Side-chain replacements in an antibody Fv against a helix-turn-helix regulator

The target was a helix-turn-helix transcriptional regulator from Alphaproteobacteria, or possibly one domain of it. The site combined helical surfaces with adjoining loops, placing a nonpolar patch beside several charged side chains.

Target sequence: MPKVADTSEHERDLGKLGDAIRARRQALKVSQEALADAAGINRTHMGEVERGKRNISFMSIVKIATAMDAKASDIIAEAGL

Starting Fv: VH: EVQLVQSGAEVKKPGSSVKVSCKASGGIFKKQSISWVRQAPGQGLEWMGVIRLILDTANYAQKFQGRVTITADESTSTAYMELSSLRSEDTAVYYCARTSSDGDTRNRLEYWGQGTLVTVSS VL: NFMLTQPHSVSESPGKTVTISCTRSSGSITTDYLQWYQQRPGSAPTTVIYDYNKRASGVPDRFSGSIDSSSNSASLTISGLKTEDEADYYCQSIDYDIMEYVFGGGTKLTVL

Co-folded model of the target and the binder:
Amino acid sequence: MPKVADTSEHERDLGKLGDAIRARRQALKVSQEALADAAGINRTHMGEVERGKRNISFMSIVKIATAMDAKASDIIAEAGL
Amino acid sequence: EVQLVQSGAEVKKPGSSVKVSCKASGGIFKKQSISWVRQAPGQGLEWMGVIRLILDTANYAQKFQGRVTITADESTSTAYMELSSLRSEDTAVYYCARTSSDGDTRNRLEYWGQGTLVTVSS
Amino acid sequence: NFMLTQPHSVSESPGKTVTISCTRSSGSITTDYLQWYQQRPGSAPTTVIYDYNKRASGVPDRFSGSIDSSSNSASLTISGLKTEDEADYYCQSIDYDIMEYVFGGGTKLTVL
Repeated sequence: MPKVADTSEHERDLGKLGDAIRARRQALKVSQEALADAAGINRTHMGEVERGKRNISFMSIVKIATAMDAKASDIIAEAGL
Repeated sequence: EVQLVQSGAEVKKPGSSVKVSCKASGGIFKKQSISWVRQAPGQGLEWMGVIRLILDTANYAQKFQGRVTITADESTSTAYMELSSLRSEDTAVYYCARTSSDGDTRNRLEYWGQGTLVTVSS
Repeated sequence: NFMLTQPHSVSESPGKTVTISCTRSSGSITTDYLQWYQQRPGSAPTTVIYDYNKRASGVPDRFSGSIDSSSNSASLTISGLKTEDEADYYCQSIDYDIMEYVFGGGTKLTVL
């Protein structure tokens, strides 16, 4: 099983998810820190999530979406996943 | 079970401000989003803005930016909308409305207050 | 920024079918953020259709919603019209780029 191919695919997906979260946060005019606090997510982790550098749990996606008054499925769809 | 009860009708002079209250019951207030929508006599619905309590932020329609302020007081479970520099065109019924909270569809206005008539006249 | 355009009024006889259109001026009409509200005189609006075709709780089957991509519009269809259906109807969507709620201009339904 080639590690490089699997890693690149996961990195692209996390990047897409991070981009979708960032886009919606920016449309709401909310800082990363405010979103992290509202979602109950570590502030450092929020920045990593938006840059696609953290493999977040499903429950973290739900918390982030709920804080933005959205369904997790909406965020995932916006990410093209 | 969810109820939104608004303050009573007001008569205001041009150039003044009005502050309408919206007391919420049912559900957890901190997790709510409260929008304000107005309707001039014989006219349609016009969204003014929202306070998203979980984010502790307010967003305003571009038309009202600079004249409207939406706030909330958690201790009384009450949201407020203040509109300044009133003109006769601001005569309308002002509604508060709450979005659905349970994940079925967010961003729809599910529960509405009874409306508050604000009349702006000389 | 986009507008939602509705006919100012429609009328039809009891028992017949009426369709109220809602046309989006720019960008594609969406399914996930399209609602229809009913407002009777002196009352606050109530939801009848959400997410373009789903009936809110307690709304009879004769209310239905649809999308026509070619005309970039949504429609509210009411069959078997009753006098109690006489009301103002508003479509609503969200301008997702700026997170603003957008209402159509409203349609007065008269049941003759």

All structures here were computed, and every effect on binding is a prediction drawn from them, not a measurement. Numbering is sequential along each chain and follows no antibody scheme. Binder residues are labelled heavy or light, and the others belong to the target.

At the start, CDR-H2 covered the nonpolar patch of target L28, V30, L35 and A67. Heavy S33 and heavy R106 met the loop around target D69, CDR-L3 lay against R24, A27 and L28, and CDR-L1 faced D74. Each step was made on the template, meaning the best design so far, and compared with it.

In step 1, heavy R52Y/N107Q with light Y96T was expected to hurt binding. In the template, heavy R52 rested on target L28, light Y96 lay against R24, and heavy N107 grazed R24 and D69. The variant could not be placed reliably on the target. Two contacting side chains had changed at once, and no single replacement could be blamed.

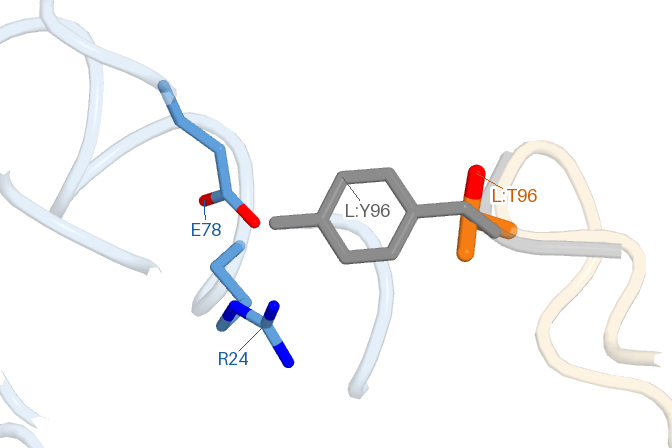
Light Y96T near target R24 and E78, overlaid on the template's pose, with the old side chain gray, the new one orange and target residues blue. Throughout, dashed lines are the polar contacts of just the one model drawn; the description keeps to bonds found in a majority of the models.

Step 2 made light I94V alone, and the result was expected to be a weaker binder. This CDR-L3 residue had no lasting contact with the target, yet shortening it by one carbon left the binding mode uncertain. The contacts did not explain the loss.

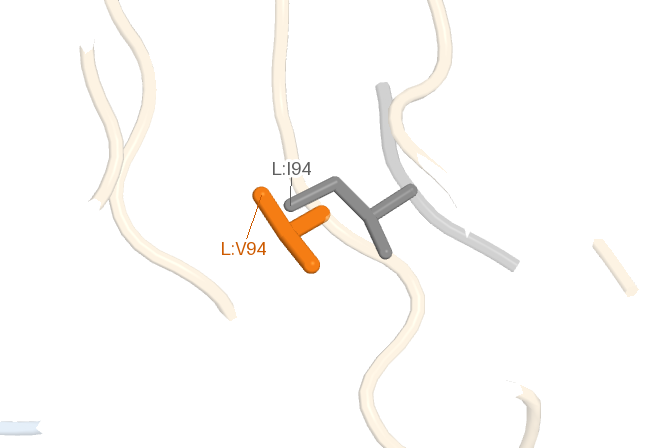
Light I94V, with no target residue near enough to draw.

Heavy S33T/R52Y with light I98T, in step 3, was expected to weaken binding. Heavy S33 had hydrogen-bonded to target D69 and heavy R52 had leaned on L28, while light I98 only brushed A27. No dependable complex emerged. The tyrosine shared with step 1 suggested that a rigid ring fitted poorly at heavy 52, though it was never tested alone.

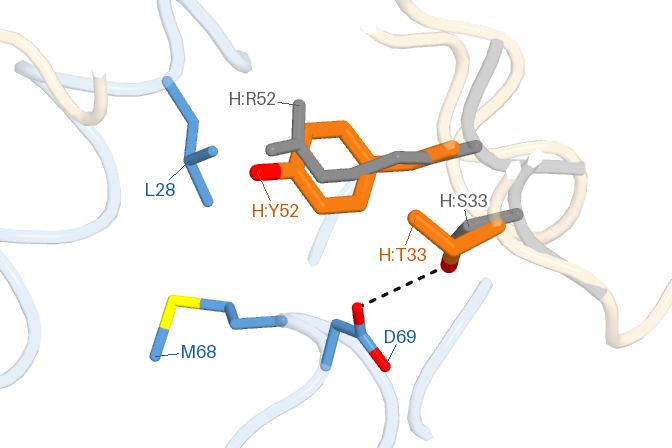
Heavy S33T/R52Y beside target L28, M68 and D69.

Step 4 combined heavy T57V with light D97S and was expected to give a stronger binder. Heavy 57, in CDR-H2, sat against target V30 before and after, and light 97 stayed at the fringe of A27. Valine has a methyl where threonine has a hydroxyl, which plausibly suited a nonpolar neighbor, although the two replacements were not separated. Both entered the template, in which heavy R52 also showed a salt bridge to target D69.

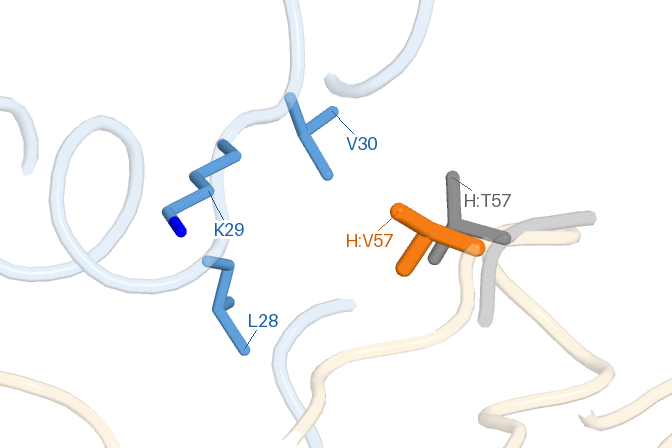
Heavy T57V next to target L28, K29 and V30.

For step 5, heavy S33Y/R52W with light I98W was expected to hurt badly, and the model found no convincing placement. Large aromatics had replaced both the serine and the arginine that bonded to target D69, as well as a marginal neighbor of A27. Crowding and the loss of polar partners for the carboxylate were likely causes.

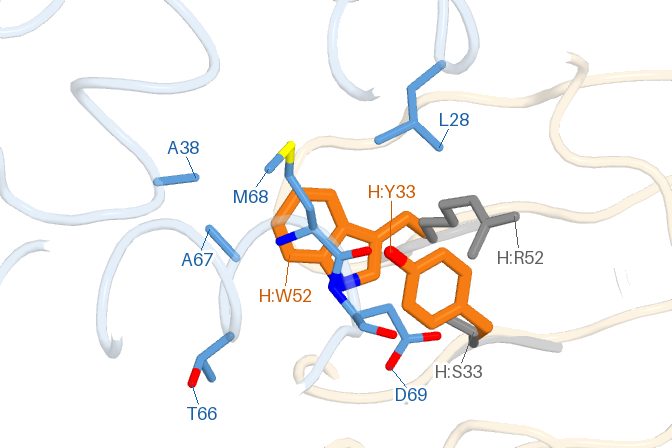
Heavy S33Y/R52W superimposed on the template's pose, with target residues including L28, M68 and D69.

Heavy I54L, the only replacement in step 6, was expected to leave binding about the same. Either isomer at this CDR-H2 position lay against target A67, so the contact seemed indifferent to where the side chain branched. The template was kept.

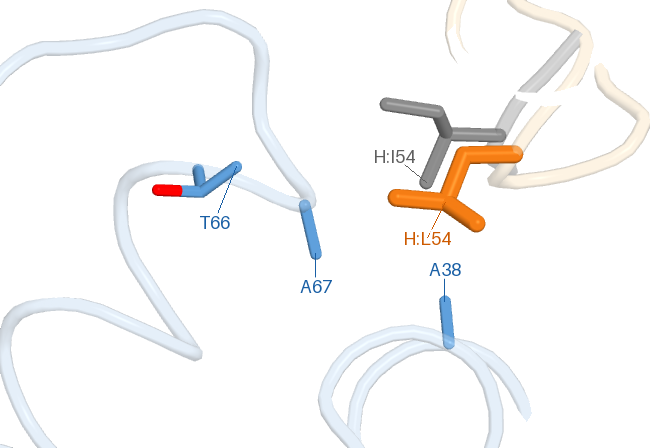
Heavy I54L among target A38, T66 and A67.

Step 7 tried heavy D104S/R108T with light I94V, for no expected change in binding. Heavy 104, in CDR-H3, skimmed target K71 as either residue, and the other two positions had no steady partner. Light Y33 stopped packing against D74, at no evident net cost. Light I94V was tolerated here, unlike in step 2, but nothing was carried forward.

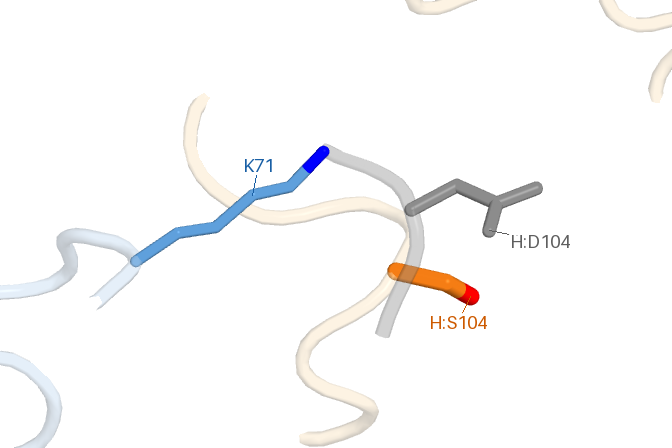
Heavy D104S near target K71.

With heavy S33D/R52S and light S97D, the step 8 variant was expected to be a much weaker binder. It had no well-defined position on the target. Serine at heavy 52 lacked the length and charge with which arginine had engaged L28 and D69, and aspartate at heavy 33 probably repelled D69. The light replacement, which undid part of step 4, may also have contributed.

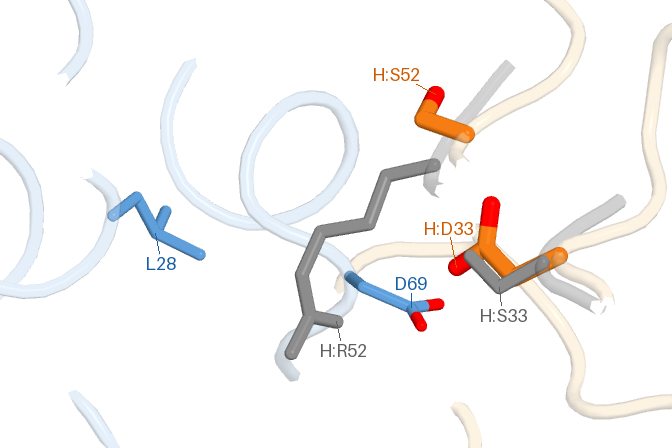
Heavy S33D/R52S overlaid on the template's pose, with target L28 and D69.

Step 9 paired heavy L55G with light I98L and was expected to hurt greatly. Heavy L55 had nestled among target V30, L35 and A67, whereas light I98 scarcely reached A27. The variant gave no trustworthy complex, most plausibly because glycine left no side chain to cover the nonpolar patch and may have loosened CDR-H2.

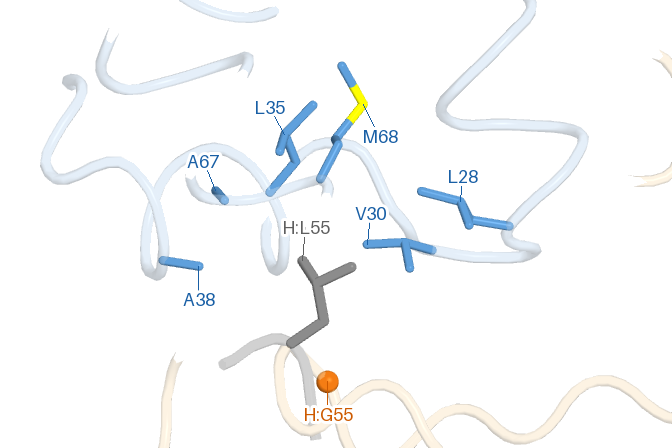
Heavy L55G facing target residues including V30, L35 and A67.

In step 10, heavy R52L with light I98T was expected neither to help nor to hurt. Leucine gave up the salt bridge but packed against target L28, M68 and D69, while light 98 remained marginal. Heavy L55 gained A38 and M68, and heavy T99 formed a hydrogen bond to D69. In exchange, heavy N59 lost its hydrogen bond to the L28 backbone, light Y96 left R24, and light M99 left A27. Gains and losses apparently cancelled, and the template stood.

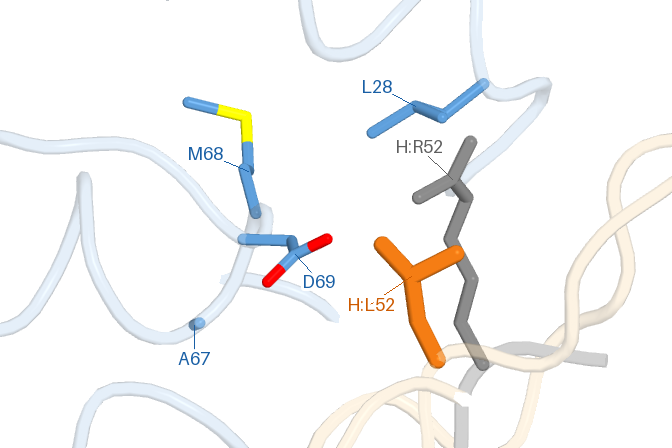
Heavy R52L with target L28, A67, M68 and D69.

Heavy I54L with light Y33N/I94V made up step 11, which was expected to help. Heavy L54 kept the contact with target A67, and light V94 had no steady partner. Light Y33, in CDR-L1, had packed against D74 and hydrogen-bonded to it, and asparagine did neither. The other two replacements had not helped singly, which pointed to light Y33N or to the combination, but the contacts offered no reason for the gain. All three joined the template.

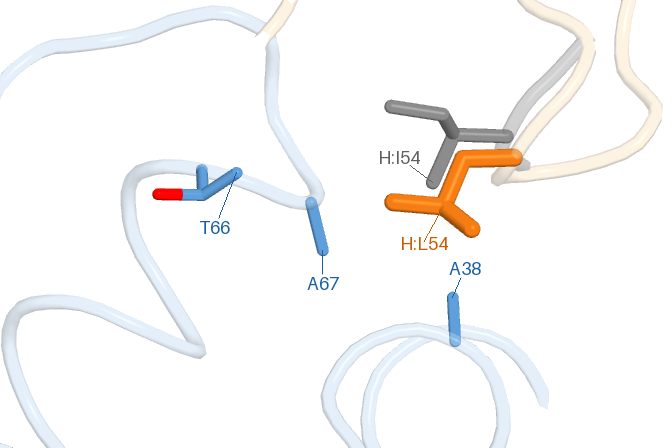
Heavy I54L alongside target A38, T66 and A67.

Step 12, heavy R52W with light D32Y, was expected to produce a weaker binder. Tryptophan lay against target L28 and D69 without a salt bridge, and tyrosine removed an acid from beside D74 but only grazed E78. As in step 10, heavy T99 gained a hydrogen bond to D69 and heavy N59 lost its bond to L28. The bulky indole may have compensated less well than leucine, or the lost packing of light D32 against D74 may have mattered.

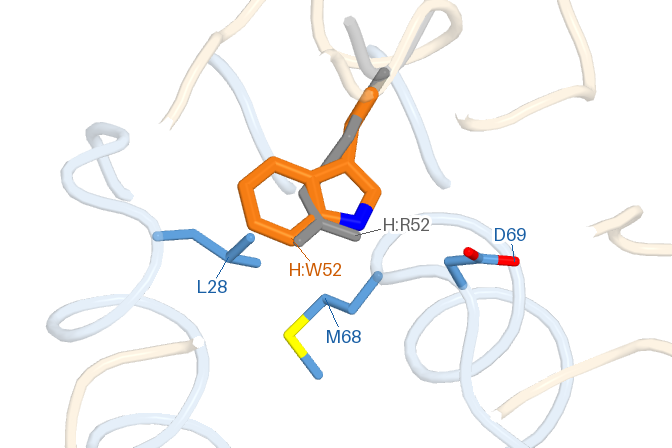
Heavy R52W beside target L28, M68 and D69.

Light A56P/I98T, in step 13, was expected to make little difference. Light 56, in CDR-L2, had no persistent contact as either residue, and light 98 stayed at the edge of target A27. Both seemed peripheral to the interface, and neither replacement was kept.

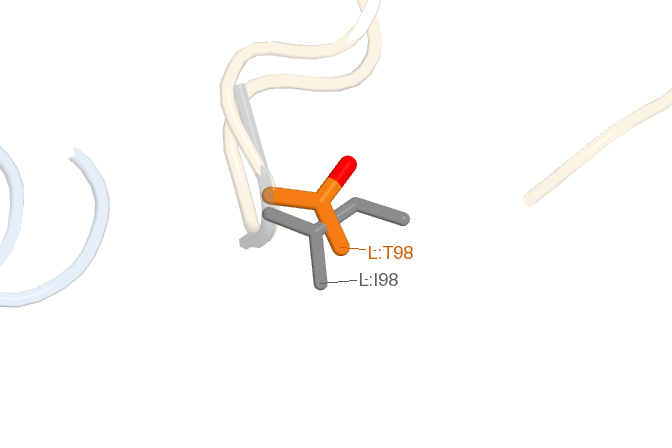
Light I98T, with no target residue within drawing range.

In step 14, heavy R52T with light I98T was expected to give a far weaker binder, and its placement on the target was unresolved. Light I98T had appeared harmless in step 13, so heavy R52T was the probable cause. Threonine could not form arginine's salt bridge to D69 and was presumably too short and polar to substitute packing around L28, as leucine had.

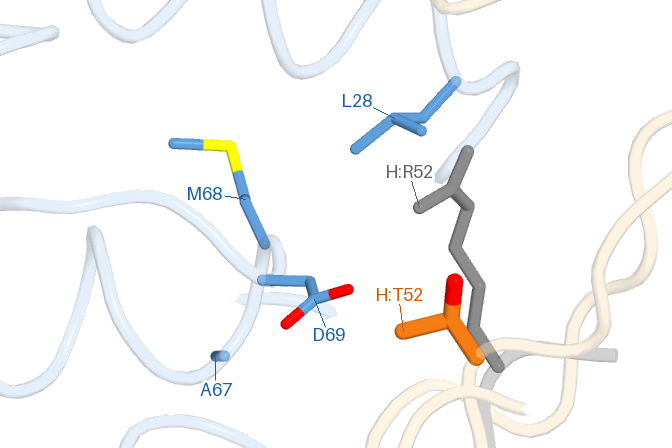
Heavy R52T near target L28, A67, M68 and D69.

Step 15 introduced heavy S33T/T99L, which was expected to strengthen binding. Threonine in CDR-H1 preserved the hydrogen bond to target D69 and added packing against it. Heavy 99, in CDR-H3, went from no steady contact to resting on D69 too, and heavy L54 picked up A38. A closer fit around the aspartate, with its polar partners intact, may explain the gain. Neither replacement could be credited alone, and both were carried forward.

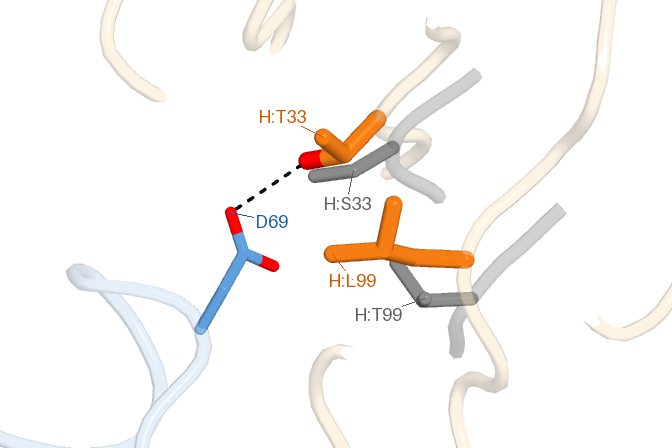
Heavy S33T/T99L around target D69.

On its own in step 16, heavy G103D was expected to hurt. This CDR-H3 glycine had brushed target K71, and aspartate made only glancing contact with T66 and K71, forming no salt bridge. Such faint contacts explained little, though the loop may have needed the backbone freedom of glycine.

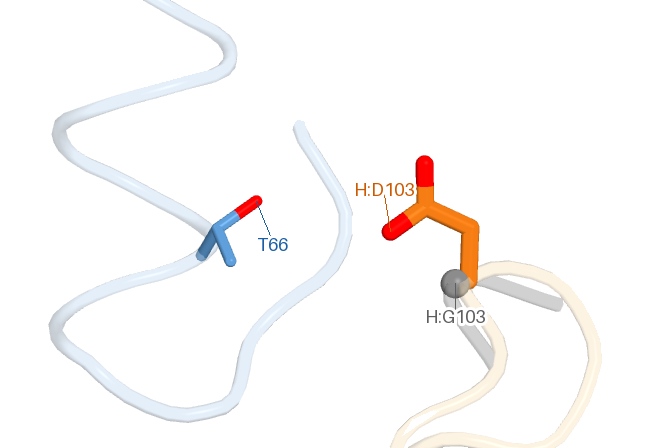
Heavy G103D near target T66.

Heavy N107G, in step 17, was expected to yield a stronger binder. The asparagine had by then been hydrogen-bonded to the backbone of target D69. That bond disappeared, as did the one from heavy R106 to the A70 backbone. However, heavy D104 gained a backbone hydrogen bond and a salt bridge with K71. Glycine probably let CDR-H3 settle against this lysine, outweighing both the lost bonds and the approach of the positive heavy R108 to K71. The variant became the template.

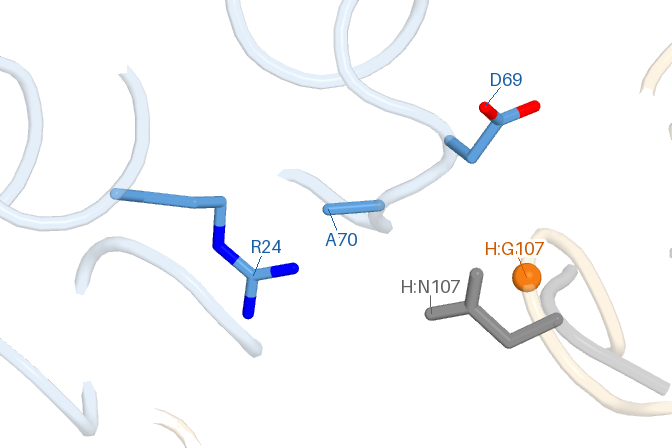
Heavy N107G with target R24, D69 and A70.

Step 18 joined heavy R106H to light I98V and was expected to weaken binding. Histidine retained arginine's packing against target T66, D69 and A70, and light 98 still hardly met A27. Elsewhere, heavy D104 lost both bonds to K71, and heavy R108 moved away from that lysine. The histidine, being in the same loop, may have undone the arrangement gained in step 17. Neither replacement was adopted.

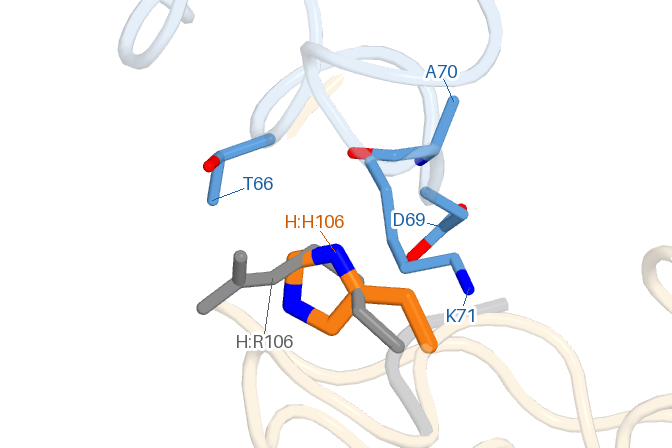
Heavy R106H against target T66, D69, A70 and K71.

The best design overall came from step 17 and was expected to be a much stronger binder than the starting Fv, with a confidently modelled interface. It carried heavy S33T/I54L/T57V/T99L/N107G and light Y33N/I94V/D97S.

Final Fv: VH: EVQLVQSGAEVKKPGSSVKVSCKASGGIFKKQTISWVRQAPGQGLEWMGVIRLLLDVANYAQKFQGRVTITADESTSTAYMELSSLRSEDTAVYYCARLSSDGDTRGRLEYWGQGTLVTVSS VL: NFMLTQPHSVSESPGKTVTISCTRSSGSITTDNLQWYQQRPGSAPTTVIYDYNKRASGVPDRFSGSIDSSSNSASLTISGLKTEDEADYYCQSVDYSIMEYVFGGGTKLTVL

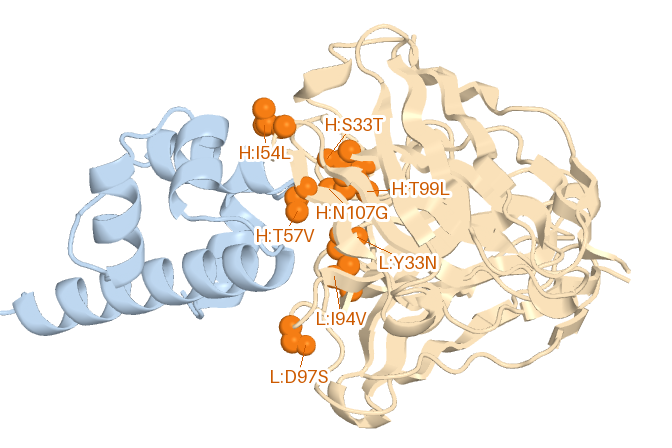
The final complex, with the target pale blue, the binder pale orange and side chains that differ from the start as orange spheres.

The predictions favored an interface carried mainly by the heavy chain. The patch of target V30, L35, A38 and A67 suited aliphatic side chains at heavy 54, 55 and 57. Target D69 was best served by a small hydroxyl residue at heavy 33, leucine at heavy 99 and arginine at heavy 52, which also covered L28; leucine was the only substitute there seen in a variant that held level. In CDR-H3, glycines at heavy 103 and 107 and arginine at heavy 106 went with a loop that paired heavy D104 with K71. Light Y96 and light M99 supplied packing along R24, A27 and L28, while the hydrogen bond from light 33 to D74 appeared dispensable.

The predictions disfavored aromatic or short polar residues at heavy 52, bulk or negative charge at heavy 33, and removal of the side chain at heavy 55, although those lessons came from combined replacements. They also argued against aspartate at heavy 103 and against changes that broke the pairing of CDR-H3 with target K71.